# Reshaping a minibinder at the edge of 8-oxo-dGTP diphosphatase

The edge of a β-strand offers backbone hydrogen bonds, but nearly any extended chain can make those. A selective binder must also suit the side chains around it. On 8-oxo-dGTP diphosphatase from Alteromonadales, that means a mixed patch of aromatic rings, small polar groups and charges, where every polar group that gets covered gives up water and needs something in return.

The target sequence: MQQQTISIAIVRNHHEQFLISRRQAGQHLAGKWEFPGGKVENGETTENAMIRELKEEVGLTAIDYQLFDALDFQYDELHLSLHFYLVTTFAYDAVAQEGQVIKWVSGAELTEYDFPKANMSVIRRLL

The starting design, a 65-residue minibinder: RRRRARFIVVFENDGESLRVPVQFGKPTPRTLAKAREFLKNLTPEERERARRLPRPDGPVIVLEQ

Co-folded model of the target and the binder:
Amino acid sequence: MQQQTISIAIVRNHHEQFLISRRQAGQHLAGKWEFPGGKVENGETTENAMIRELKEEVGLTAIDYQLFDALDFQYDELHLSLHFYLVTTFAYDAVAQEGQVIKWVSGAELTEYDFPKANMSVIRRLL
Amino acid sequence: RRRRARFIVVFENDGESLRVPVQFGKPTPRTLAKAREFLKNLTPEERERARRLPRPDGPVIVLEQ
Repeated sequence: MQQQTISIAIVRNHHEQFLISRRQAGQHLAGKWEFPGGKVENGETTENAMIRELKEEVGLTAIDYQLFDALDFQYDELHLSLHFYLVTTFAYDAVAQEGQVIKWVSGAELTEYDFPKANMSVIRRLL
Repeated sequence: RRRRARFIVVFENDGESLRVPVQFGKPTPRTLAKAREFLKNLTPEERERARRLPRPDGPVIVLEQ
């Protein structure tokens, strides 16, 4: 049984828009959309992983945030523990730093984007 | 009705002014204090990043250390 803990930043700006990104799917396939985030490393809290990943991916520093939701997902032999933070005070303006596409979208627009299933219940709660 | 706000936060420290855009879900005494602590505790690398920012346009709030 393999386990991974993932921290995710749901960033909401002063226009009530959410920051989403799509991995540069390489060459052949538009990837699914996602919120910034990544694996929690050894010795790191879920909180600090969220802060680190947000800074690394889009150059934002989370200043005020709260745990919004936590979900577990089982895929074959992989168990994912997902921690979603809602970030509503943050420094800087977003810049894609890993070659990804980023967008700010309204809550209504979120339902029009293709997200992994794990994200869909959280998105419904945002709206 | 309160509106969320993006401010250019001016932080003055030892004769240097840094200008950092900060977006607030709600600018309250608590969130302003958190922004002050962030700016007060910048590492040297973060301070250099702030110096290099293009001069952003927008409403300004001055915070003191």

The binder's second strand pairs with the target's backbone at Phe90 and Tyr92, while its helices and loops reach over the neighboring surface. Each mutant carries one swap in the binder and is compared with the parent, the best design so far. All structures and changes in binding here are computed, and none has been checked by measurement.

## Lys34Glu

Lys34, in the binder's first helix, lies against the target's Asp64 and forms a salt bridge with it. Assuming the binder acquires Lys34Glu, the complex is predicted to be far less stable. No reliable pose emerges, so there are no new contacts to read. The likely trouble is that an attractive charge pair gives way to carboxylates that repel each other.

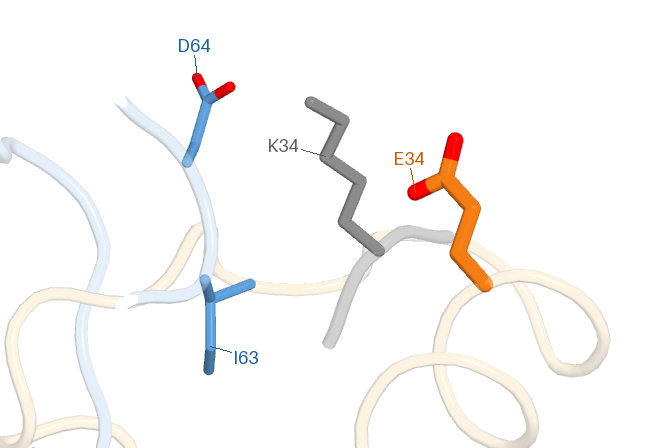
Lys34Glu laid onto the parent's pose near the target's Ile63 and Asp64, with the old side chain in gray, the new one in orange and target residues in blue. Dashes in these pictures mark polar contacts in a single prediction; the description keeps to bonds found in a majority of the models.

## Gln23Arg

Gln23, on the pairing strand, hydrogen bonds to the target's His14, including its backbone, and both packs and pairs with Phe90. Gln23Arg leaves the binder a much weaker one in the prediction. Arginine keeps the Phe90 contacts and finds a salt bridge with the target's Asp93, but the bonds to His14 vanish. The binder's Arg4 and Arg6 also leave His14, and Arg6 loses its own bridge to Asp93. The long cation seems to displace an existing network.

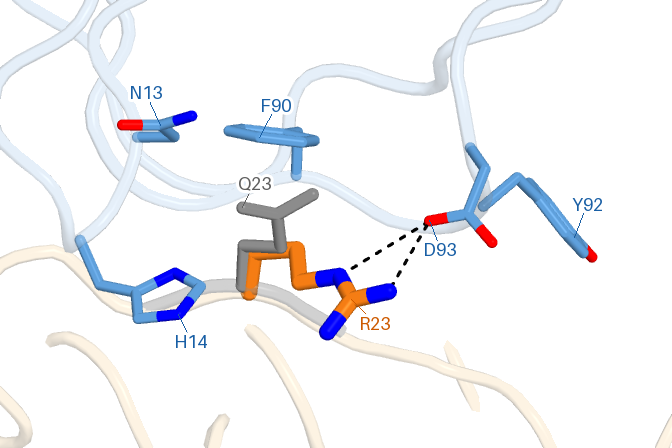
Gln23Arg with the target's Asn13, His14, Phe90, Tyr92 and Asp93.

## Leu53Met

Leu53 sits in a binder loop and rests on the target's Tyr92. The computed call for Leu53Met is that binding stays flat. Methionine touches the same ring, and one flexible, greasy side chain apparently covers it as well as another. The parent keeps leucine.

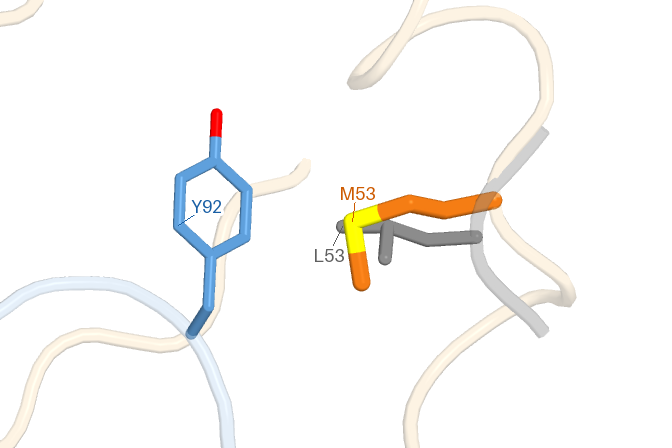
Leu53Met beside the target's Tyr92.

## Phe24Ser

Phe24, at the end of the pairing strand, packs against the target's Thr89. The Phe24Ser mutant shows a large predicted loss of affinity. Serine still touches Thr89 and even hydrogen bonds to it, but the binder's Thr31 and Lys34 lose packing and salt bridge, respectively, with the target's Asp64, and Pro21 slips off Asp93. The ring may help brace the surrounding interface, a job too big for a small hydroxyl.

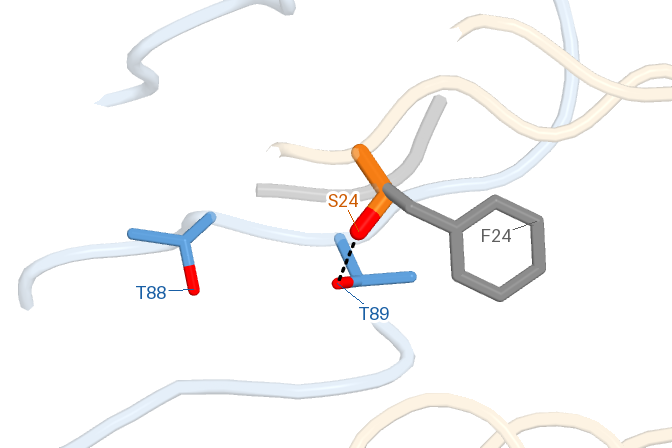
Phe24Ser with the target's Thr88 and Thr89.

## Pro21His

The binder's Pro21 makes a backbone hydrogen bond with the target's Tyr92 and nestles against Tyr92 and Asp93. With Pro21His, the modelled complex is much less stable. The backbone bond survives, but the packing disappears, as does the contact between the binder's Val22 and the target's Ala91. Proline's compact, rigid ring probably shapes this stretch of strand to fit.

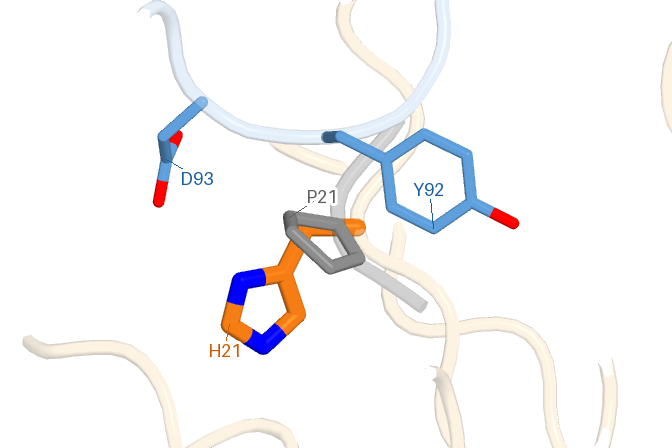
Pro21His with the target's Tyr92 and Asp93.

## Leu42Arg

Leu42 lies in the loop between the binder's helices and has no lasting contact with the target. Leu42Arg is predicted to make a far weaker binder, and the mutant has no dependable pose. Interface contacts cannot explain this. Leucine may support the binder's own fold, where a charge could be hard to accommodate.

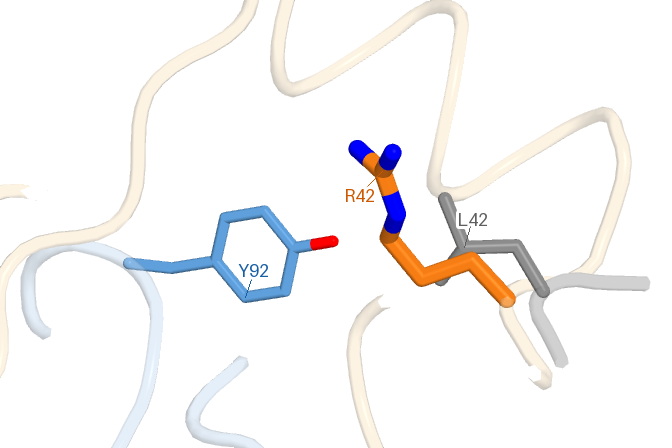
Leu42Arg with the target's Tyr92.

## Thr31Tyr

Thr31, in the binder's first helix, touches the target's Asp64. For Thr31Tyr, predicted binding is sharply down. Tyrosine still packs on Asp64, and the binder's Gln23 even gains packing against the target's His14, so the contacts offer no clear cause. A large ring may simply be awkward in a space suited to threonine.

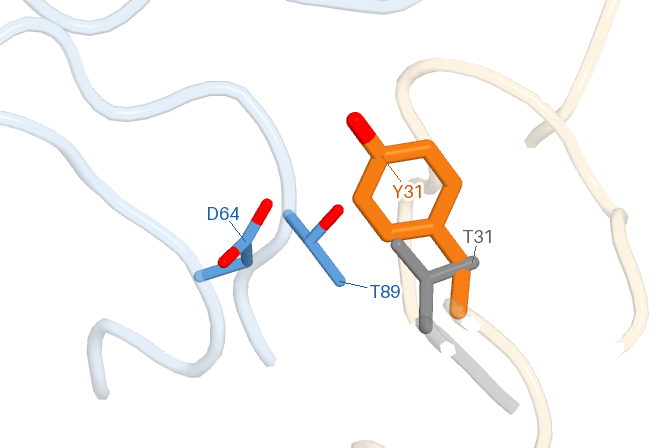
Thr31Tyr with the target's Asp64 and Thr89.

## Gln23Met

The binder's Gln23 links the target's His14 and Phe90, with hydrogen bonds to both. Gln23Met comes out at parity in predicted affinity, and the parent is unchanged. Methionine gives up the bonds to His14 but packs against the target's Asn13, His14 and Phe90 and keeps the strand pairing, while the binder's Arg6 loses touch with His14. Added packing seems to make up for the lost polar contacts.

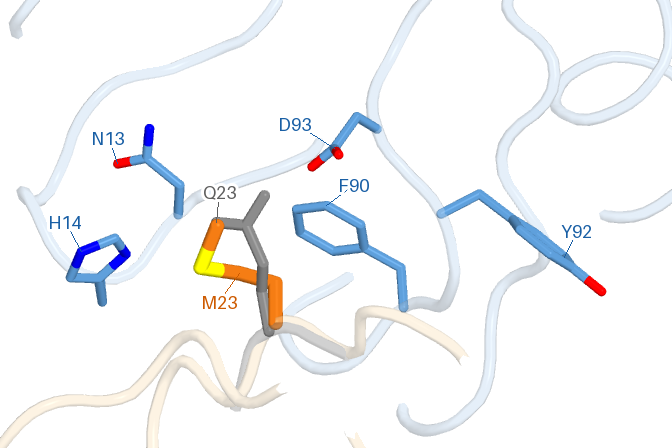
Gln23Met with the target's Asn13, His14, Phe90, Tyr92 and Asp93.

## Phe24Leu

The ring of the binder's Phe24 lies on the target's Thr89. If the binder takes on Phe24Leu, the complex is expected to be less stable. Leucine only grazes the target's Thr88 and Thr89, although the binder's Gln23 picks up packing with Asn13 and His14. The penalty is milder than with serine, suggesting that hydrophobic bulk helps but does not replace the flat ring.

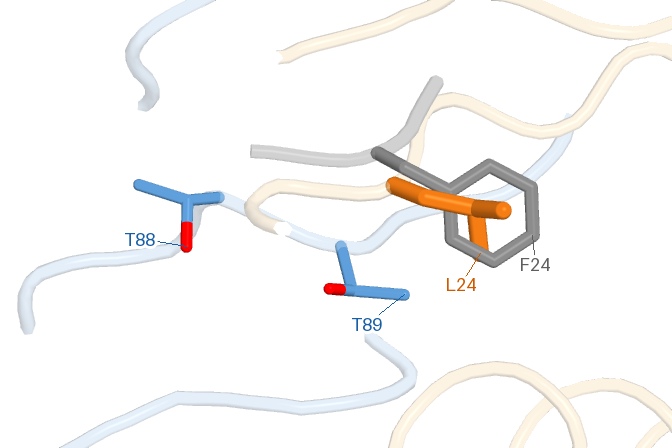
Phe24Leu with the target's Thr88 and Thr89.

## Val20Ala

Val20, on the binder's pairing strand, presses against the target's Tyr92. Val20Ala leaves a much weaker binder in the model. Alanine makes no steady contact, and the losses spread: the binder's Pro21 leaves Asp93, Val22 leaves Ala91, and Arg49 drops its hydrogen bond to the backbone of the target's Gly59. Valine's branched side chain likely both fills space beside the ring and steadies the strand.

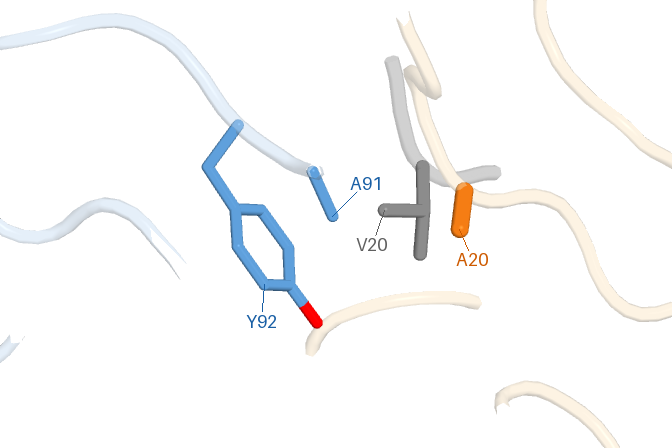
Val20Ala with the target's Ala91 and Tyr92.

## Phe24Tyr

The binder's Phe24 meets the target's Thr89 with a wholly nonpolar ring. The prediction for Phe24Tyr has binding steeply down. Tyrosine keeps that contact, yet the binder's Arg6, Pro21 and Thr31 lose their packing on the target's His14, Asp93 and Asp64, respectively. The added hydroxyl may shift how the binder sits. Together with serine and leucine, this points to a position particular about both shape and polarity.

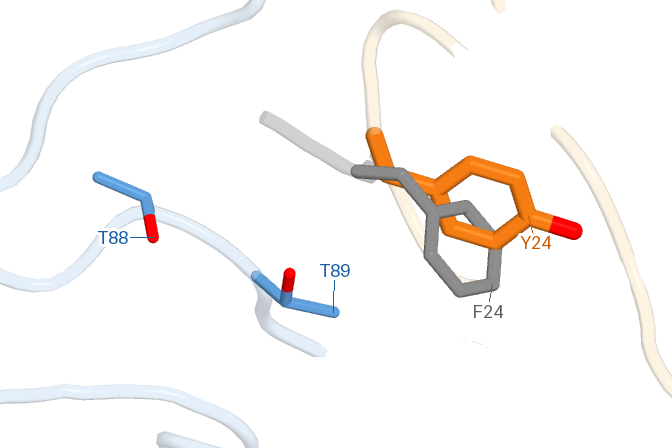
Phe24Tyr with the target's Thr88 and Thr89.

## Ala5Ser

Ala5, in the binder's first strand, just brushes the target's His14. The Ala5Ser mutant has about the same predicted affinity and is not carried forward. Serine's contact is equally faint, so its hydroxyl presumably has little to gain or disturb.

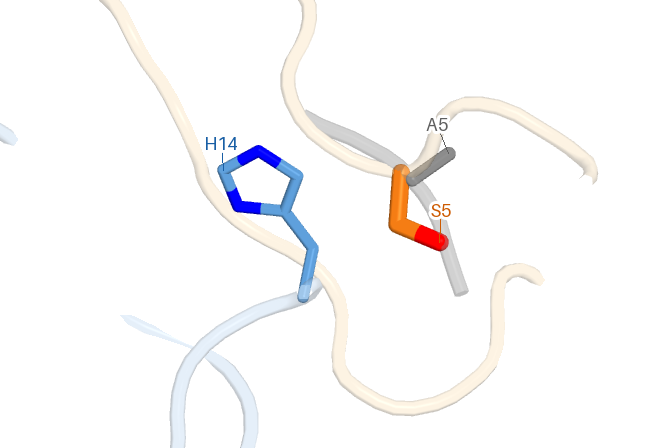
Ala5Ser near the target's His14.

## Lys34Tyr

The binder's Lys34 offers the target's Asp64 both packing and an opposite charge. Should the binder acquire Lys34Tyr, the computed complex is far less stable. As with glutamate, no trustworthy pose appears. Tyrosine is neutral, so repulsion cannot account for both results; the loss of lysine's flexible reach and positive tip is the likelier common cause.

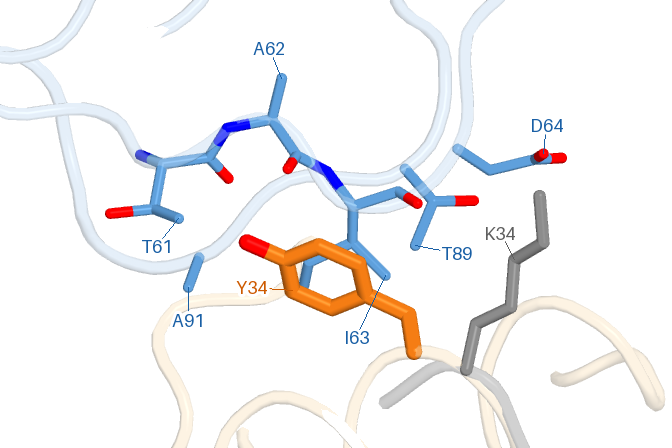
Lys34Tyr laid onto the parent's pose, with the target's Thr61, Ala62, Ile63, Asp64, Thr89 and Ala91.

## Gln23Asn

The binder's Gln23 hydrogen bonds to the target's His14 while lying along Phe90. Gln23Asn makes the binder a stronger one by prediction, and this mutant becomes the parent. Asparagine, shorter by a methylene, retains the His14 bonds and the Phe90 contacts while also packing against the target's Asn13 and His14. It appears to combine glutamine's polar contacts with the close fit seen for methionine.

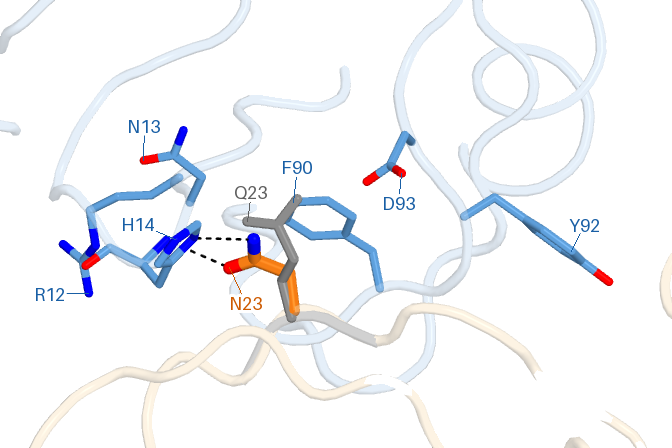
Gln23Asn with the target's Arg12, Asn13, His14, Phe90, Tyr92 and Asp93.

## Asn23Asp

The parent's Asn23 packs against the target's Asn13, His14 and Phe90 and hydrogen bonds to the latter pair. The call for Asn23Asp is no real change in predicted binding, so asparagine stays. Aspartate reproduces these contacts, and the binder's Val22 now reaches the target's Ile63. A short shape that accepts hydrogen bonds seems to matter more than whether it is neutral or negative.

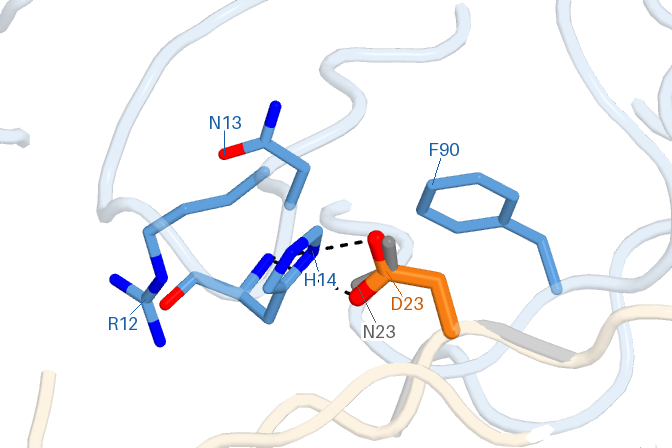
Asn23Asp with the target's Arg12, Asn13, His14 and Phe90.

## Val22Ile

Val22, in the middle of the binder's pairing strand, sits on the target's Ala91. Val22Ile gives parity in modelled affinity, and valine is retained. Isoleucine keeps Ala91 and extends to the target's Ile63. There appears to be room for the extra carbon, but little reward for it.

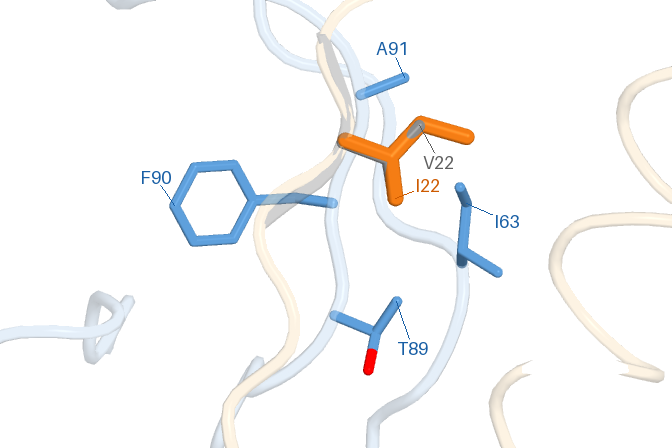
Val22Ile with the target's Ile63, Thr89, Phe90 and Ala91.

## Arg1Lys

Arg1, at the binder's N-terminus, makes only glancing contact with the target's Glu16. With Arg1Lys, the complex is expected to be as stable as before, and the parent stands. Lysine keeps the charge but has no persistent partner, which suggests that this end contributes little direct grip.

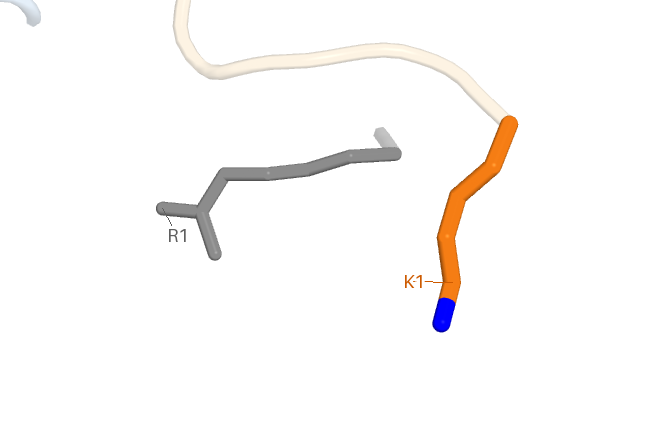
Arg1Lys with the parent laid onto the mutant's pose, and no target residue near enough to draw.

## Leu53Tyr

The binder's Leu53 covers part of the target's Tyr92 from its loop. Leu53Tyr yields a stronger predicted binder and becomes the parent, with Asn23 carried along. Tyrosine still packs on Tyr92 and adds a hydrogen bond to the backbone of the target's Asp93. Elsewhere, the binder's Val22 gains the target's Ile63, while Phe38 loses Tyr92. Since methionine offered packing alone and changed little, the new polar anchor is a plausible source of the gain, perhaps helped by the aromatic shape.

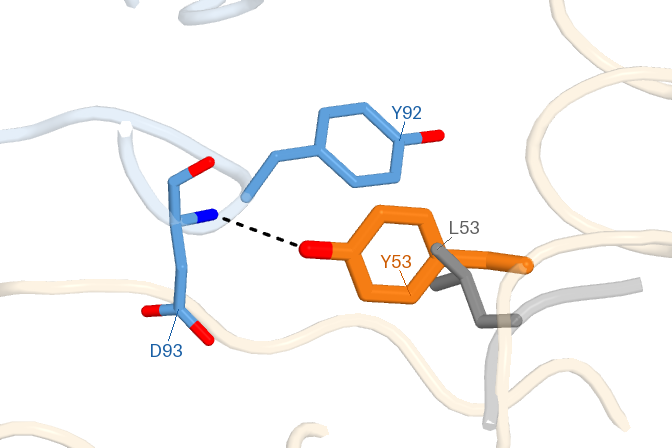
Leu53Tyr with the target's Tyr92 and Asp93.

## Asn23Asp alongside Tyr53

In this parent, the binder's Asn23 still tucks against the target's Asn13, His14 and Phe90. Predicted binding for Asn23Asp is again flat, and the swap is not kept. Aspartate holds the same contacts. The binder's Phe24 gains a backbone hydrogen bond to the target's Thr89, while Arg4 loses its packing and salt bridge with the target's Glu16, changes that may roughly cancel.

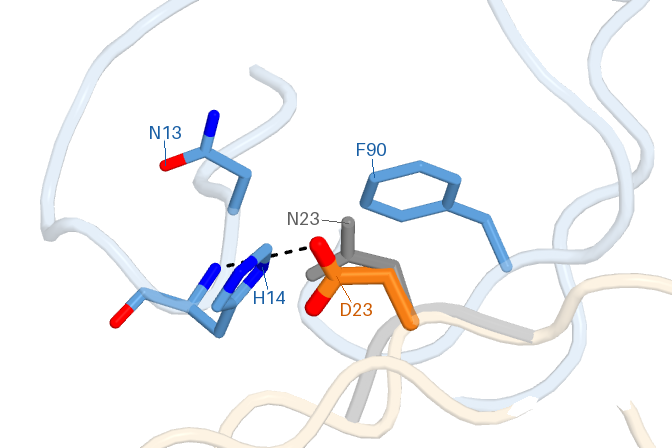
Asn23Asp in the Tyr53 parent, with the target's Asn13, His14 and Phe90.

## Gln23Asn + Leu53Tyr

The best design overall carries Gln23Asn + Leu53Tyr. It is predicted to bind better than the starting design, and its interface is modelled with confidence.

Its sequence: RRRRARFIVVFENDGESLRVPVNFGKPTPRTLAKAREFLKNLTPEERERARRYPRPDGPVIVLEQ

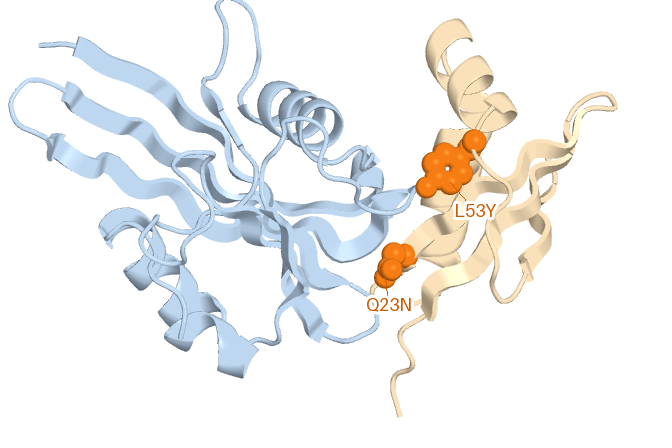
The whole final complex, with the target in pale blue, the binder in pale orange and the side chains that differ from the start as orange spheres.

## What this target wants

The predictions favor a binder strand paired with the target's Phe90 and Tyr92 and lined with closely fitted side chains: valine at binder position 20, proline at 21, valine or isoleucine at 22 and phenylalanine at 24. Position 23 does best with a short polar residue, asparagine or aspartate, that both packs and hydrogen bonds at the target's His14.

Around that strand, they favor lysine at binder position 34 facing the target's Asp64, and tyrosine at 53 to cover Tyr92 and reach the Asp93 backbone. The final model also pairs the binder's Arg4, Arg6, Arg30 and Glu46 with the target's Glu16, Asp93, Asp64 and Lys55, rests Phe38 on the target's Thr61, Ile63 and Ala91, and bonds Arg49 to the Gly59 backbone, though no swap tests these positions.

Conservative changes at binder positions 1 and 5 look harmless. The predictions argue against shrinking Val20, replacing Pro21, Phe24 or Lys34, putting a bulky ring at 31, or placing arginine at 23 or 42. Above all, they favor new contacts that leave the existing network in place, since an added salt bridge or hydrogen bond can cost more than it brings when its neighbors lose their hold.